Engineer: The target is a putative methyltransferase from Sandaracinus amylolyticus.

Target sequence: MAKPRARDPEETPPFERVQALVKRIPRGRVATYGQLSRMIDGRLTPVGVGWAIRAASDAIPWQRVVGAKGRISTEREHPGLQREMLESEGVRFDDEGRVDLERHGWEPSVR

Starting nanobody, numbered sequentially: DVQLVESGGGLVQPGGSLRLSCAASESSFSINTMAWYRQGPGEQRELVAVITSAGKTAYADSVKGRFTISRDNAKNMVYLLMSNLRPEDTAVYYCNRFEEGPWGQGTQVTVSS

In silico complex, binder last:
């Protein structure tokens, strides 16, 4: 009797789907929480995407995920760490301290 | 159709501890990220802790270092160990699959001096 697990679209939990997508973001590129939410068909809200990233931050390039309009988070224990990591990857910031999404936005279907 | 039963709440003094339990009837429990939420008086429901199927956890800043989420996949149970409780932790606590409904009745935690 074949087990039904191979046809179940819910066998890949949304947290793991987001984490796998984050691993695909190239060095020097960023994705927004909203973009990742849409890429998993809204299975998580943008806030929920943030929780998925927090749960795996030691294992994925979490610095490459930014907020709307390129806003980066301020971490209480490591202020400025995300910006420093992104700058080391060649990512540019505008005068308001936001990532330039026209230049650095991830476009997974574009060469 | 999914049944979630929260228990273990009660009245506790500040600095005290409680262990909440969540029994889930869903057969696919072990592959889902589970979460504890809370809703205080006059507030919206907020997430306090998550635990993935692989056992990775994350916490709201307000509870980090004081609360511990854990799970027992063989029994379809999720737990929340709450330590060093504060009056602002007073709320009805709910468990669920992350960002899913429907909701159970919850369990009341009251921290009062």
């Amino acid at each position: 009797m074949a087990k039904p697990r191979a046809r179940d679209p819910e066998e890949t939990p949304p947290f793991e789907r987001v984490q796998a997508l984050v691993k695909r973001i190239p060095r020097g590129r960023v994705a927004t929480y909203g973009q990742l939410s849409r890429m998993i068909d809204g299975r998580l809200t943008p806030v929920g995407v943030g929780w998925a990233i927090r749960a795996a931050s030691d294992a994925i390039p979490w610095q490459r995920v930014v907020g709307a309009k390129g806003r980066i988070s301020t971490e209480r224990e490591h202020p400025g760490l995300q910006r420093e990591m992104l700058e080391s990857e060649g990512v540019r910031f505008d005068d308001e301290g936001r990532v330039d999404l026209e230049r650095h936005g991830w476009e997974p279907s574009v060469r | 159709d999914v049944q979630l039963v929260e228990s273990g709440g009660g009245l506790v003094q500040p600095g005290g501890s409680l262990r909440l339990s969540c029994a889930a009837s869903e057969s696919s429990f072990s592959i889902n990220t589970m979460a504890w939420y809370r809703q205080g008086p006059g507030e919206q429901r907020e997430l306090v802790a998550v635990i993935t199927s692989a056992g990775k956890t994350a916490y709201a800043d307000s509870v980090k270092g004081r609360f511990t989420i854990s799970r027992d996949n063989a029994k379809n149970m999720v737990y929340l160990l709450m330590s060093n409780l504060r009056p602002e932790d007073t709320a009805v606590y709910y468990c669920n699959r992350f960002e899913e409904g429907p909701w159970g009745q919850g369990t009341q935690v009251t921290v009062s001096s």

Every structure and binding effect we discuss is computed rather than measured.

The first design combines I31V and E99D. Binder Ile31 grazes target Pro13, while binder Glu99 hydrogen-bonds to target Thr45 and the Gly48 backbone. What happens?

Analyst: It ranks far worse, with no reliable placement on the target. The shorter aspartate may not reach those partners, but either mutation could be responsible.

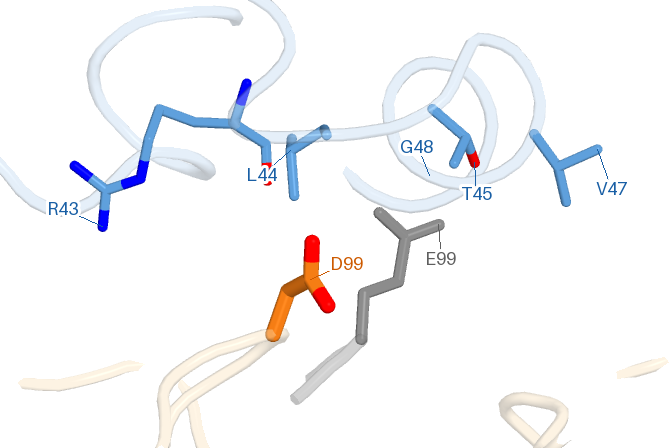
E99D beside target Thr45 and Gly48, with the old side chain gray, the new one orange and target residues blue. The close-ups each come from a single predicted structure, whose polar contacts are dashed; the text goes by what most predictions agree on, which may be fewer bonds.

Engineer: What about F98L? In CDR3, Phe98 rests against target Phe15, Leu44, Gly48 and Trp51.

Analyst: The predicted effect is strongly negative, and the binding geometry becomes uncertain. Leucine probably cannot reproduce the flat ring's fit in this pose.

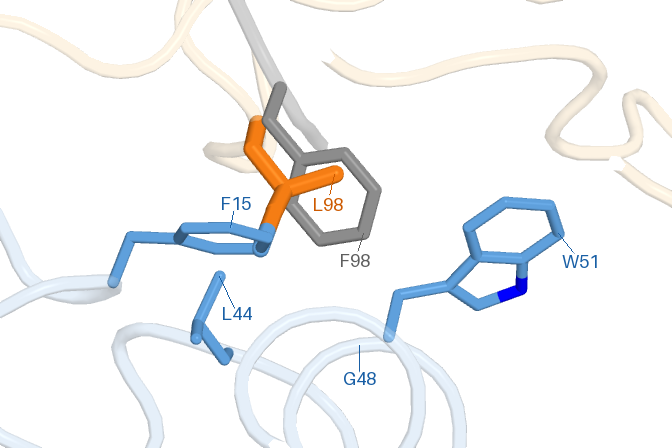
F98L with target Phe15, Leu44, Gly48 and Trp51.

Engineer: And A58L, in CDR2? Ala58 lies against target Trp51, Arg54 and Ala55.

Analyst: The modelled interface improves, making this the template. Leu58 keeps those neighbors, and binder Lys56 now meets target Ala55. The larger hydrophobic side chain likely covers this helix more fully.

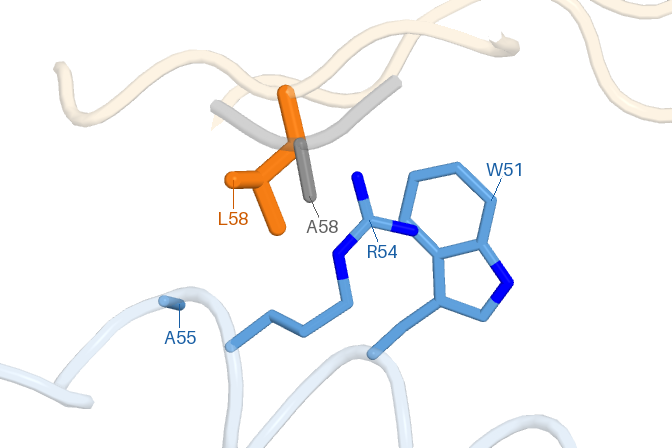
A58L with target Trp51, Arg54 and Ala55.

Engineer: Next, Y59V with F98G. Binder Tyr59 brushes target Trp51 and Arg54, and Phe98 still sits between target Phe15 and Trp51.

Analyst: This ranks far better, and both mutations enter the template. Val59 and Gly98 make only light contact, but the nanobody shifts. Its Thr33 gains hydrogen bonds to target Glu16, and its Lys56 to the target's Arg54 backbone, while its Glu99 gives up bonding to target Thr45. Removing the ring may permit a different seating, though neither mutation is isolated.

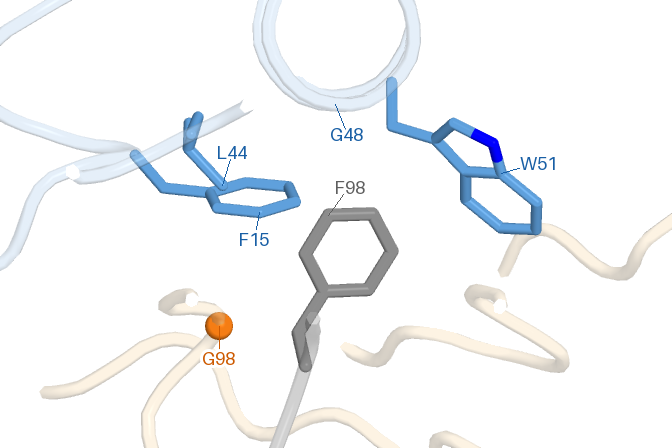
F98G with target Phe15, Leu44, Gly48 and Trp51.

Engineer: How do R97L and E99V fare? Binder Arg97 bonds to the target's Pro9 backbone and leans on Pro13. Glu99 now forms salt bridges with target Arg7 and Arg43 and touches Pro14.

Analyst: They underperform badly in silico. Leu97 has no lasting contact, and Val99 retains only target Pro14. Hydrophobic side chains cannot replace those polar bonds, which plausibly explains the loss.

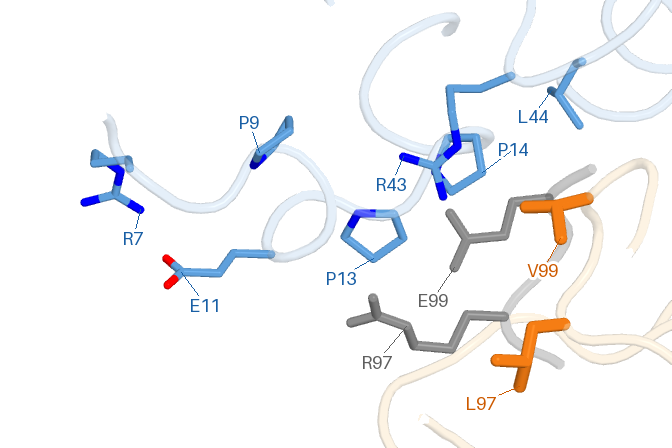
R97L and E99V with target Arg7, Pro9, Pro13, Pro14 and Arg43.

Engineer: Take E99D with E100Y. Glu99 bridges those arginines, and binder Glu100 pairs backbones with target Arg43, lying along Arg43, Leu44 and Thr45.

Analyst: The pair is expected to help and joins the template. Asp99 keeps the salt bridges and nestles against target Arg7, while Tyr100 keeps the backbone bond and Thr45 contact. Binder Pro102 also reaches target Arg7, and binder Lys56 bonds to the target's Ala55 backbone. A shorter acid may suit the shifted pose, but tyrosine could equally account for the gain.

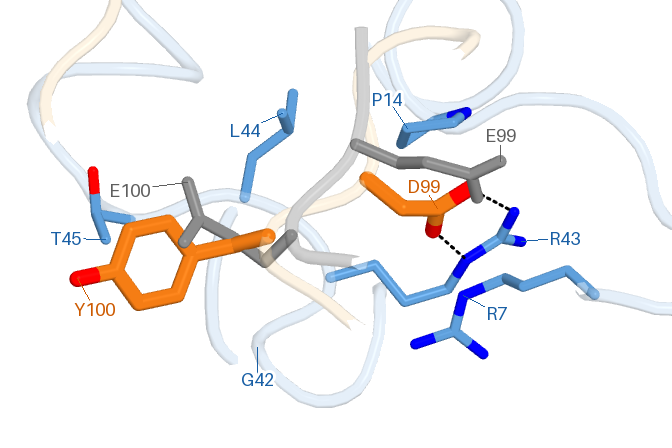
E99D and E100Y with target Arg7, Pro14, Arg43 and Thr45.

Engineer: What of T52V plus L58G? Binder Thr52 skims target Ala55, and Leu58 covers target Trp51, Arg54 and Ala55.

Analyst: The modelled interface deteriorates sharply, leaving no dependable pose. Stripping away leucine's hydrophobic cover is the likelier cause, although Val52 may contribute.

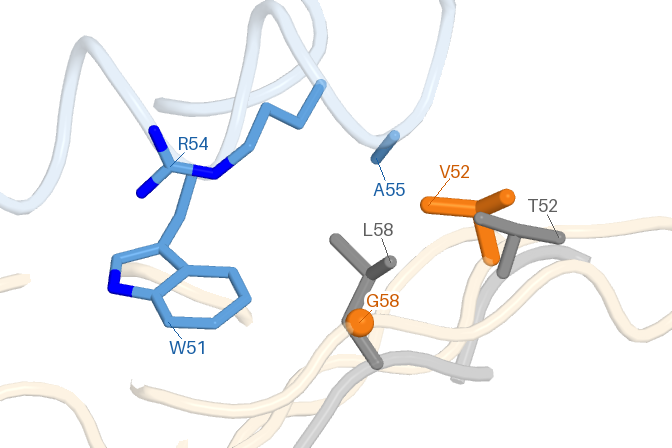
T52V and L58G with target Trp51, Arg54 and Ala55.

Engineer: And G98W? Binder Gly98 only grazes target Pro14, Phe15, Arg43 and Leu44.

Analyst: It ranks far worse and cannot be placed with confidence. The shifted pose probably leaves too little room for tryptophan, so sparse contact need not mean a cavity to fill.

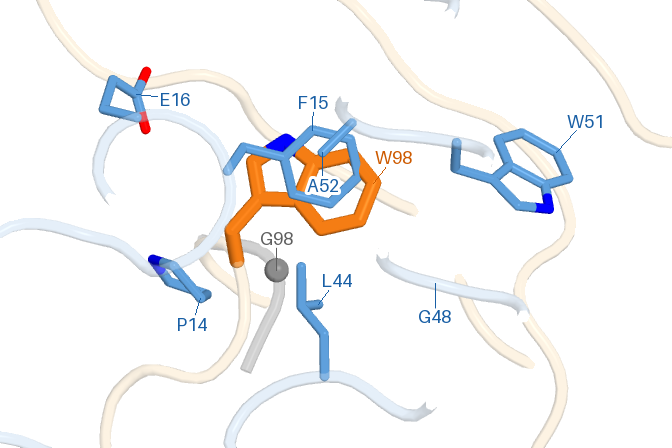
G98W laid onto the template's pose, with target Pro14, Phe15, Leu44 and Trp51.

Engineer: How about R97I alone? In this template, Arg97 rests on target Pro13.

Analyst: The predicted effect is negative. Ile97 contacts target Arg7 instead, and binder Asp99 loses its salt bridge to that arginine, despite new bonds elsewhere. Arg97 may help keep CDR3 arranged for that pairing.

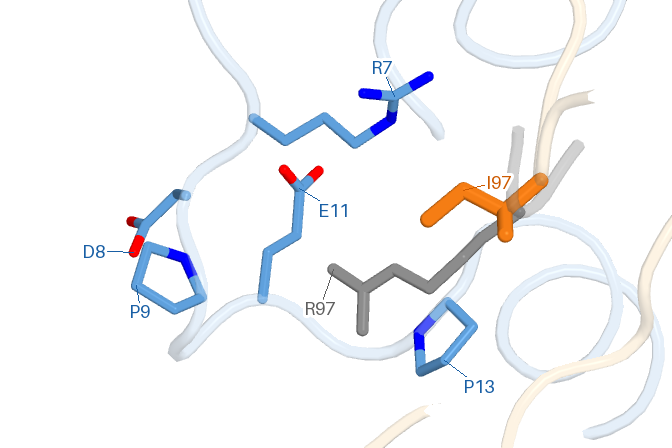
R97I with target Arg7, Pro9 and Pro13.

Engineer: Then D99Q. Asp99 touches target Pro14 and pairs with target Arg7 and Arg43.

Analyst: That is expected to hurt greatly, and no convincing pose emerges. Glutamine is neutral and about as long as the glutamate that also served here, so the missing charge is the likely problem.

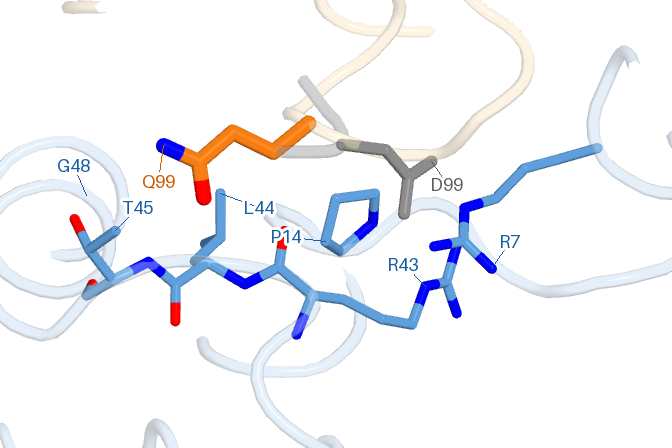
D99Q laid onto the template's pose, with target Arg7, Pro14 and Arg43.

Engineer: Consider N32P with V59A. Asn32, in CDR1, sits against target Pro13, and binder Val59 brushes target Trp51.

Analyst: The ranking is essentially unchanged, and the template stays. Pro32 and Ala59 preserve those contacts, suggesting that neither depends much on the exact side chain.

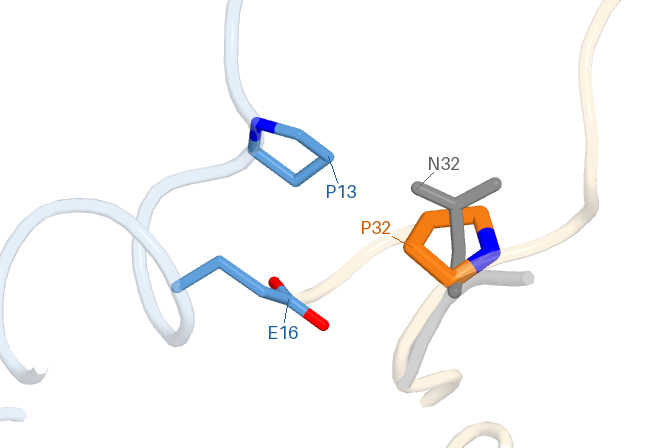
N32P with target Pro13 and Glu16.

Engineer: What about R97P and G101D? Arg97 contacts target Pro13, and binder Gly101 hydrogen-bonds through its backbone to target Arg7.

Analyst: This design underperforms in silico. Pro97 meets target Arg7, while Asp101 only skims target Pro4, Arg5 and Arg7, forming no salt bridge. Both mutations restrict the backbone, which may distort the loop.

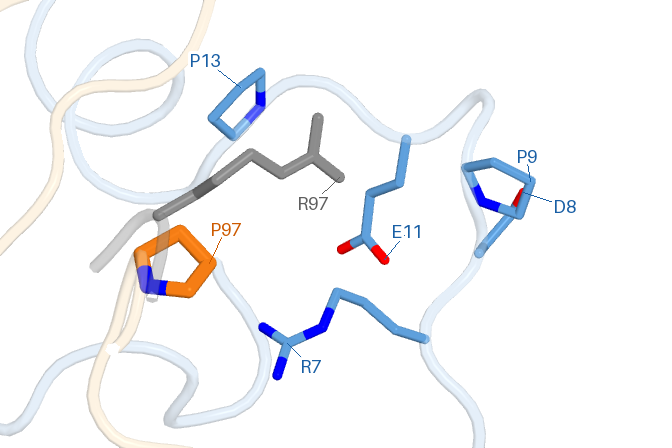
R97P with target Arg7, Pro9 and Pro13.

Engineer: And L58I, where leucine covers target Trp51, Arg54 and Ala55?

Analyst: The predicted effect is neutral, so the template keeps leucine. Ile58 touches the same residues, suggesting that hydrophobic bulk matters more here than branching.

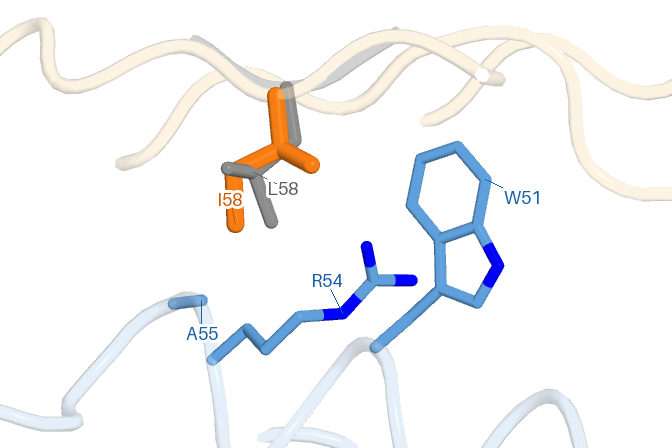
L58I with target Trp51, Arg54 and Ala55.

Engineer: Next is K56Y with G101L. Lys56 touches target Ala55 and bonds to the Arg54 and Ala55 backbones. Gly101 bonds to target Arg7.

Analyst: It ranks much worse, and the pose moves. Tyr56 touches target Ala55 without those bonds, Leu101 makes no persistent contact, and binder Asp99 loses its salt bridge to target Arg43. Lysine's amine probably suits the exposed carbonyls at the helix end, though either mutation could drive the decline.

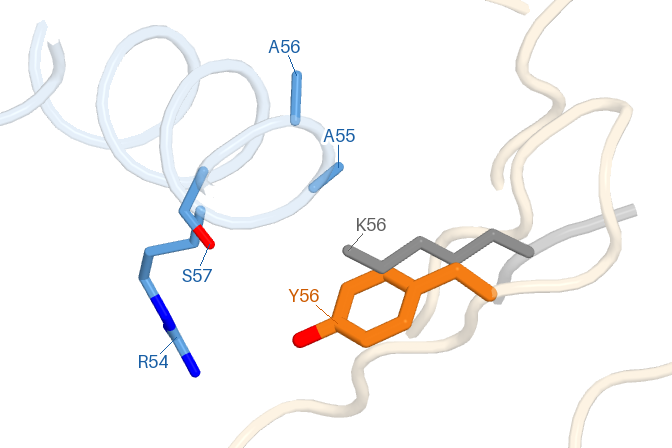
K56Y with target Arg54, Ala55, Ala56 and Ser57.

Engineer: What does P102L do? Binder Pro102 lies against target Arg5 and Arg7.

Analyst: The modelled interface deteriorates severely. Leu102 holds no stable contact, and binder Gly101 loses its bond to target Arg7. Proline's rigid ring likely shapes the loop to receive the target's N-terminal segment.

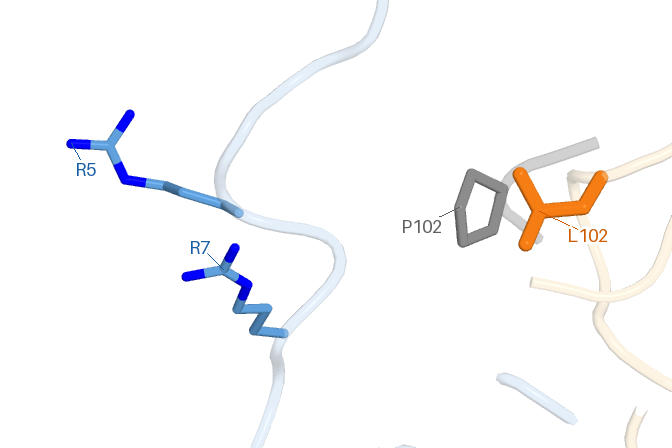
P102L with target Arg5 and Arg7.

Engineer: And V50M with R97M? Binder Val50 touches target Phe15 and Trp51, and Arg97 touches target Pro13.

Analyst: Together they are expected to hurt considerably. Met50 adds target Ala55 to its contacts, but Met97 only grazes its surroundings, and binder Asp99 loses target Arg7 and Pro14. The resemblance to R97I points toward position 97, without clearing Met50.

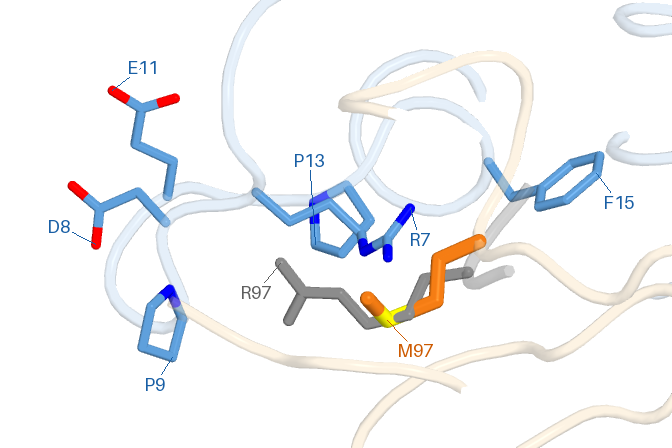
R97M with target Arg7, Pro13 and Phe15.

Engineer: How about Y100I and G101M? Tyr100 pairs backbones with target Arg43 and rests on Thr45, while Gly101 bonds to target Arg7.

Analyst: The predicted effect is heavily negative. The nanobody shifts, neither new residue stays in contact, and its Asp99 separates from target Arg7. A branched residue followed by a bulky one may disfavor the backbone shape those bonds need.

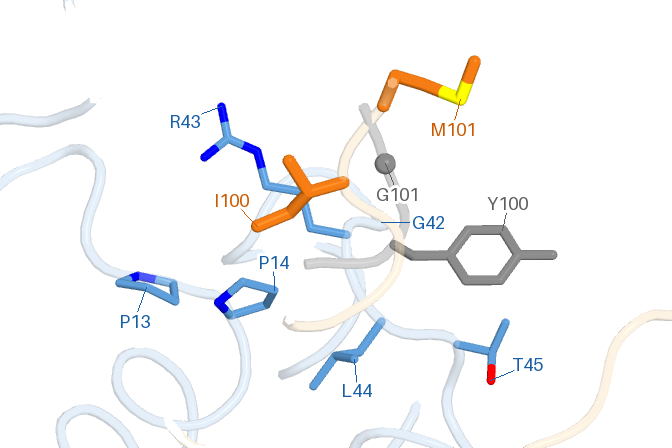
Y100I and G101M with target Pro14, Arg43, Leu44 and Thr45.

Engineer: Take R97H with G101F, replacing the residues that contact target Pro13 and Arg7, respectively.

Analyst: It underperforms by a wide margin in silico. His97 reaches target Pro13, Pro14 and Phe15, bonding to the Phe15 backbone, and Phe101 lies against target Arg7. However, the pose shifts, costing binder Thr33 its backbone bond to target Glu16 and binder Asp99 its Arg7 salt bridge. The new contacts apparently cannot compensate.

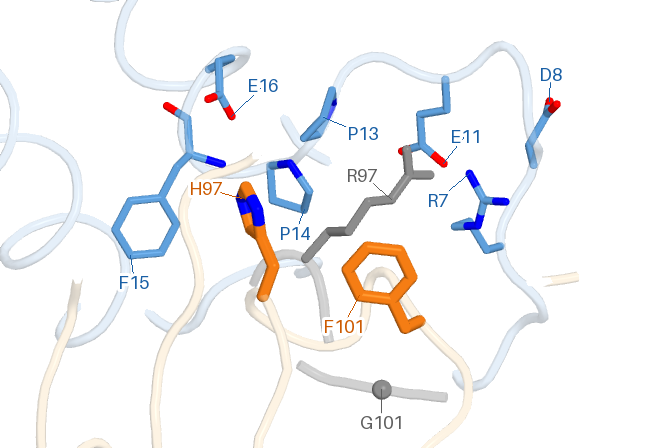
R97H and G101F with target Arg7, Pro13, Pro14 and Phe15.

Engineer: And R97K with Y100T? Arg97 leans on target Pro13, and Tyr100 engages target Arg43 and Thr45.

Analyst: This ranks far worse. Lys97 just brushes target Pro14 and Phe15, and Thr100 grazes target Gly42 and Arg43 without the backbone bond. Binder Asp99 trades target Arg7 for Leu44 and Thr45. Positive charge at 97 seems insufficient to hold the arrangement, though Thr100 may be what disrupts it.

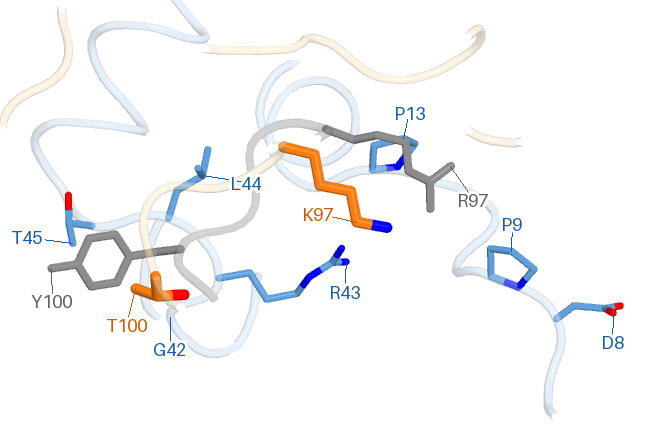
R97K and Y100T with target Pro13, Gly42, Arg43 and Thr45.

Engineer: Which design comes out best overall?

Analyst: The template carrying A58L, Y59V, F98G, E99D and E100Y. It ranks far better than the start, and its interface is predicted with confidence.

Final sequence: DVQLVESGGGLVQPGGSLRLSCAASESSFSINTMAWYRQGPGEQRELVAVITSAGKTLVADSVKGRFTISRDNAKNMVYLLMSNLRPEDTAVYYCNRGDYGPWGQGTQVTVSS

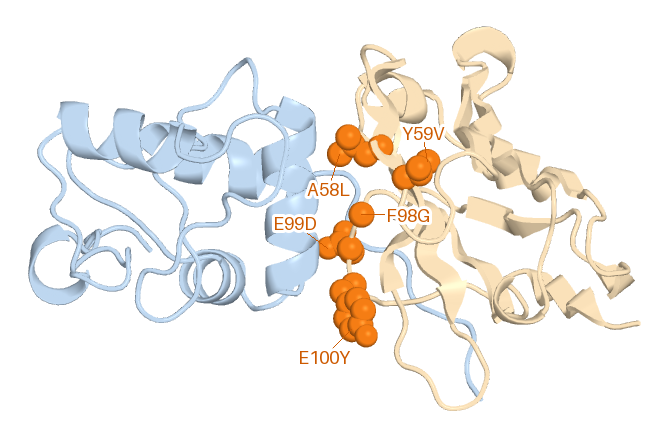
The final complex, with the target pale blue, the binder pale orange and side chains that differ from the start as orange spheres.

Engineer: So what does this target want from a binder?

Analyst: The predictions favor hydrophobic cover for target Phe15 and Trp51, supplied by binder Leu47, Val50 and either leucine or isoleucine at 58. Alongside, binder Thr33 hydrogen-bonds to target Glu16, and binder Lys56 to backbone atoms at the end of the Trp51 helix.

In CDR3, they favor an acid at 99 between target Arg7 and Arg43, with glycine at 98 in the final pose and arginine at 97. Binder Tyr100 pairs backbones with target Arg43, while binder Gly101 and Pro102 hold target Arg7. Binder positions 32 and 59 look more tolerant.

The predictions argue against neutralizing 99, putting tryptophan at 98, or replacing Arg97 or Pro102. Removing the side chain at 58 or adding one at 101 also looks unfavorable, though both appear only alongside other mutations.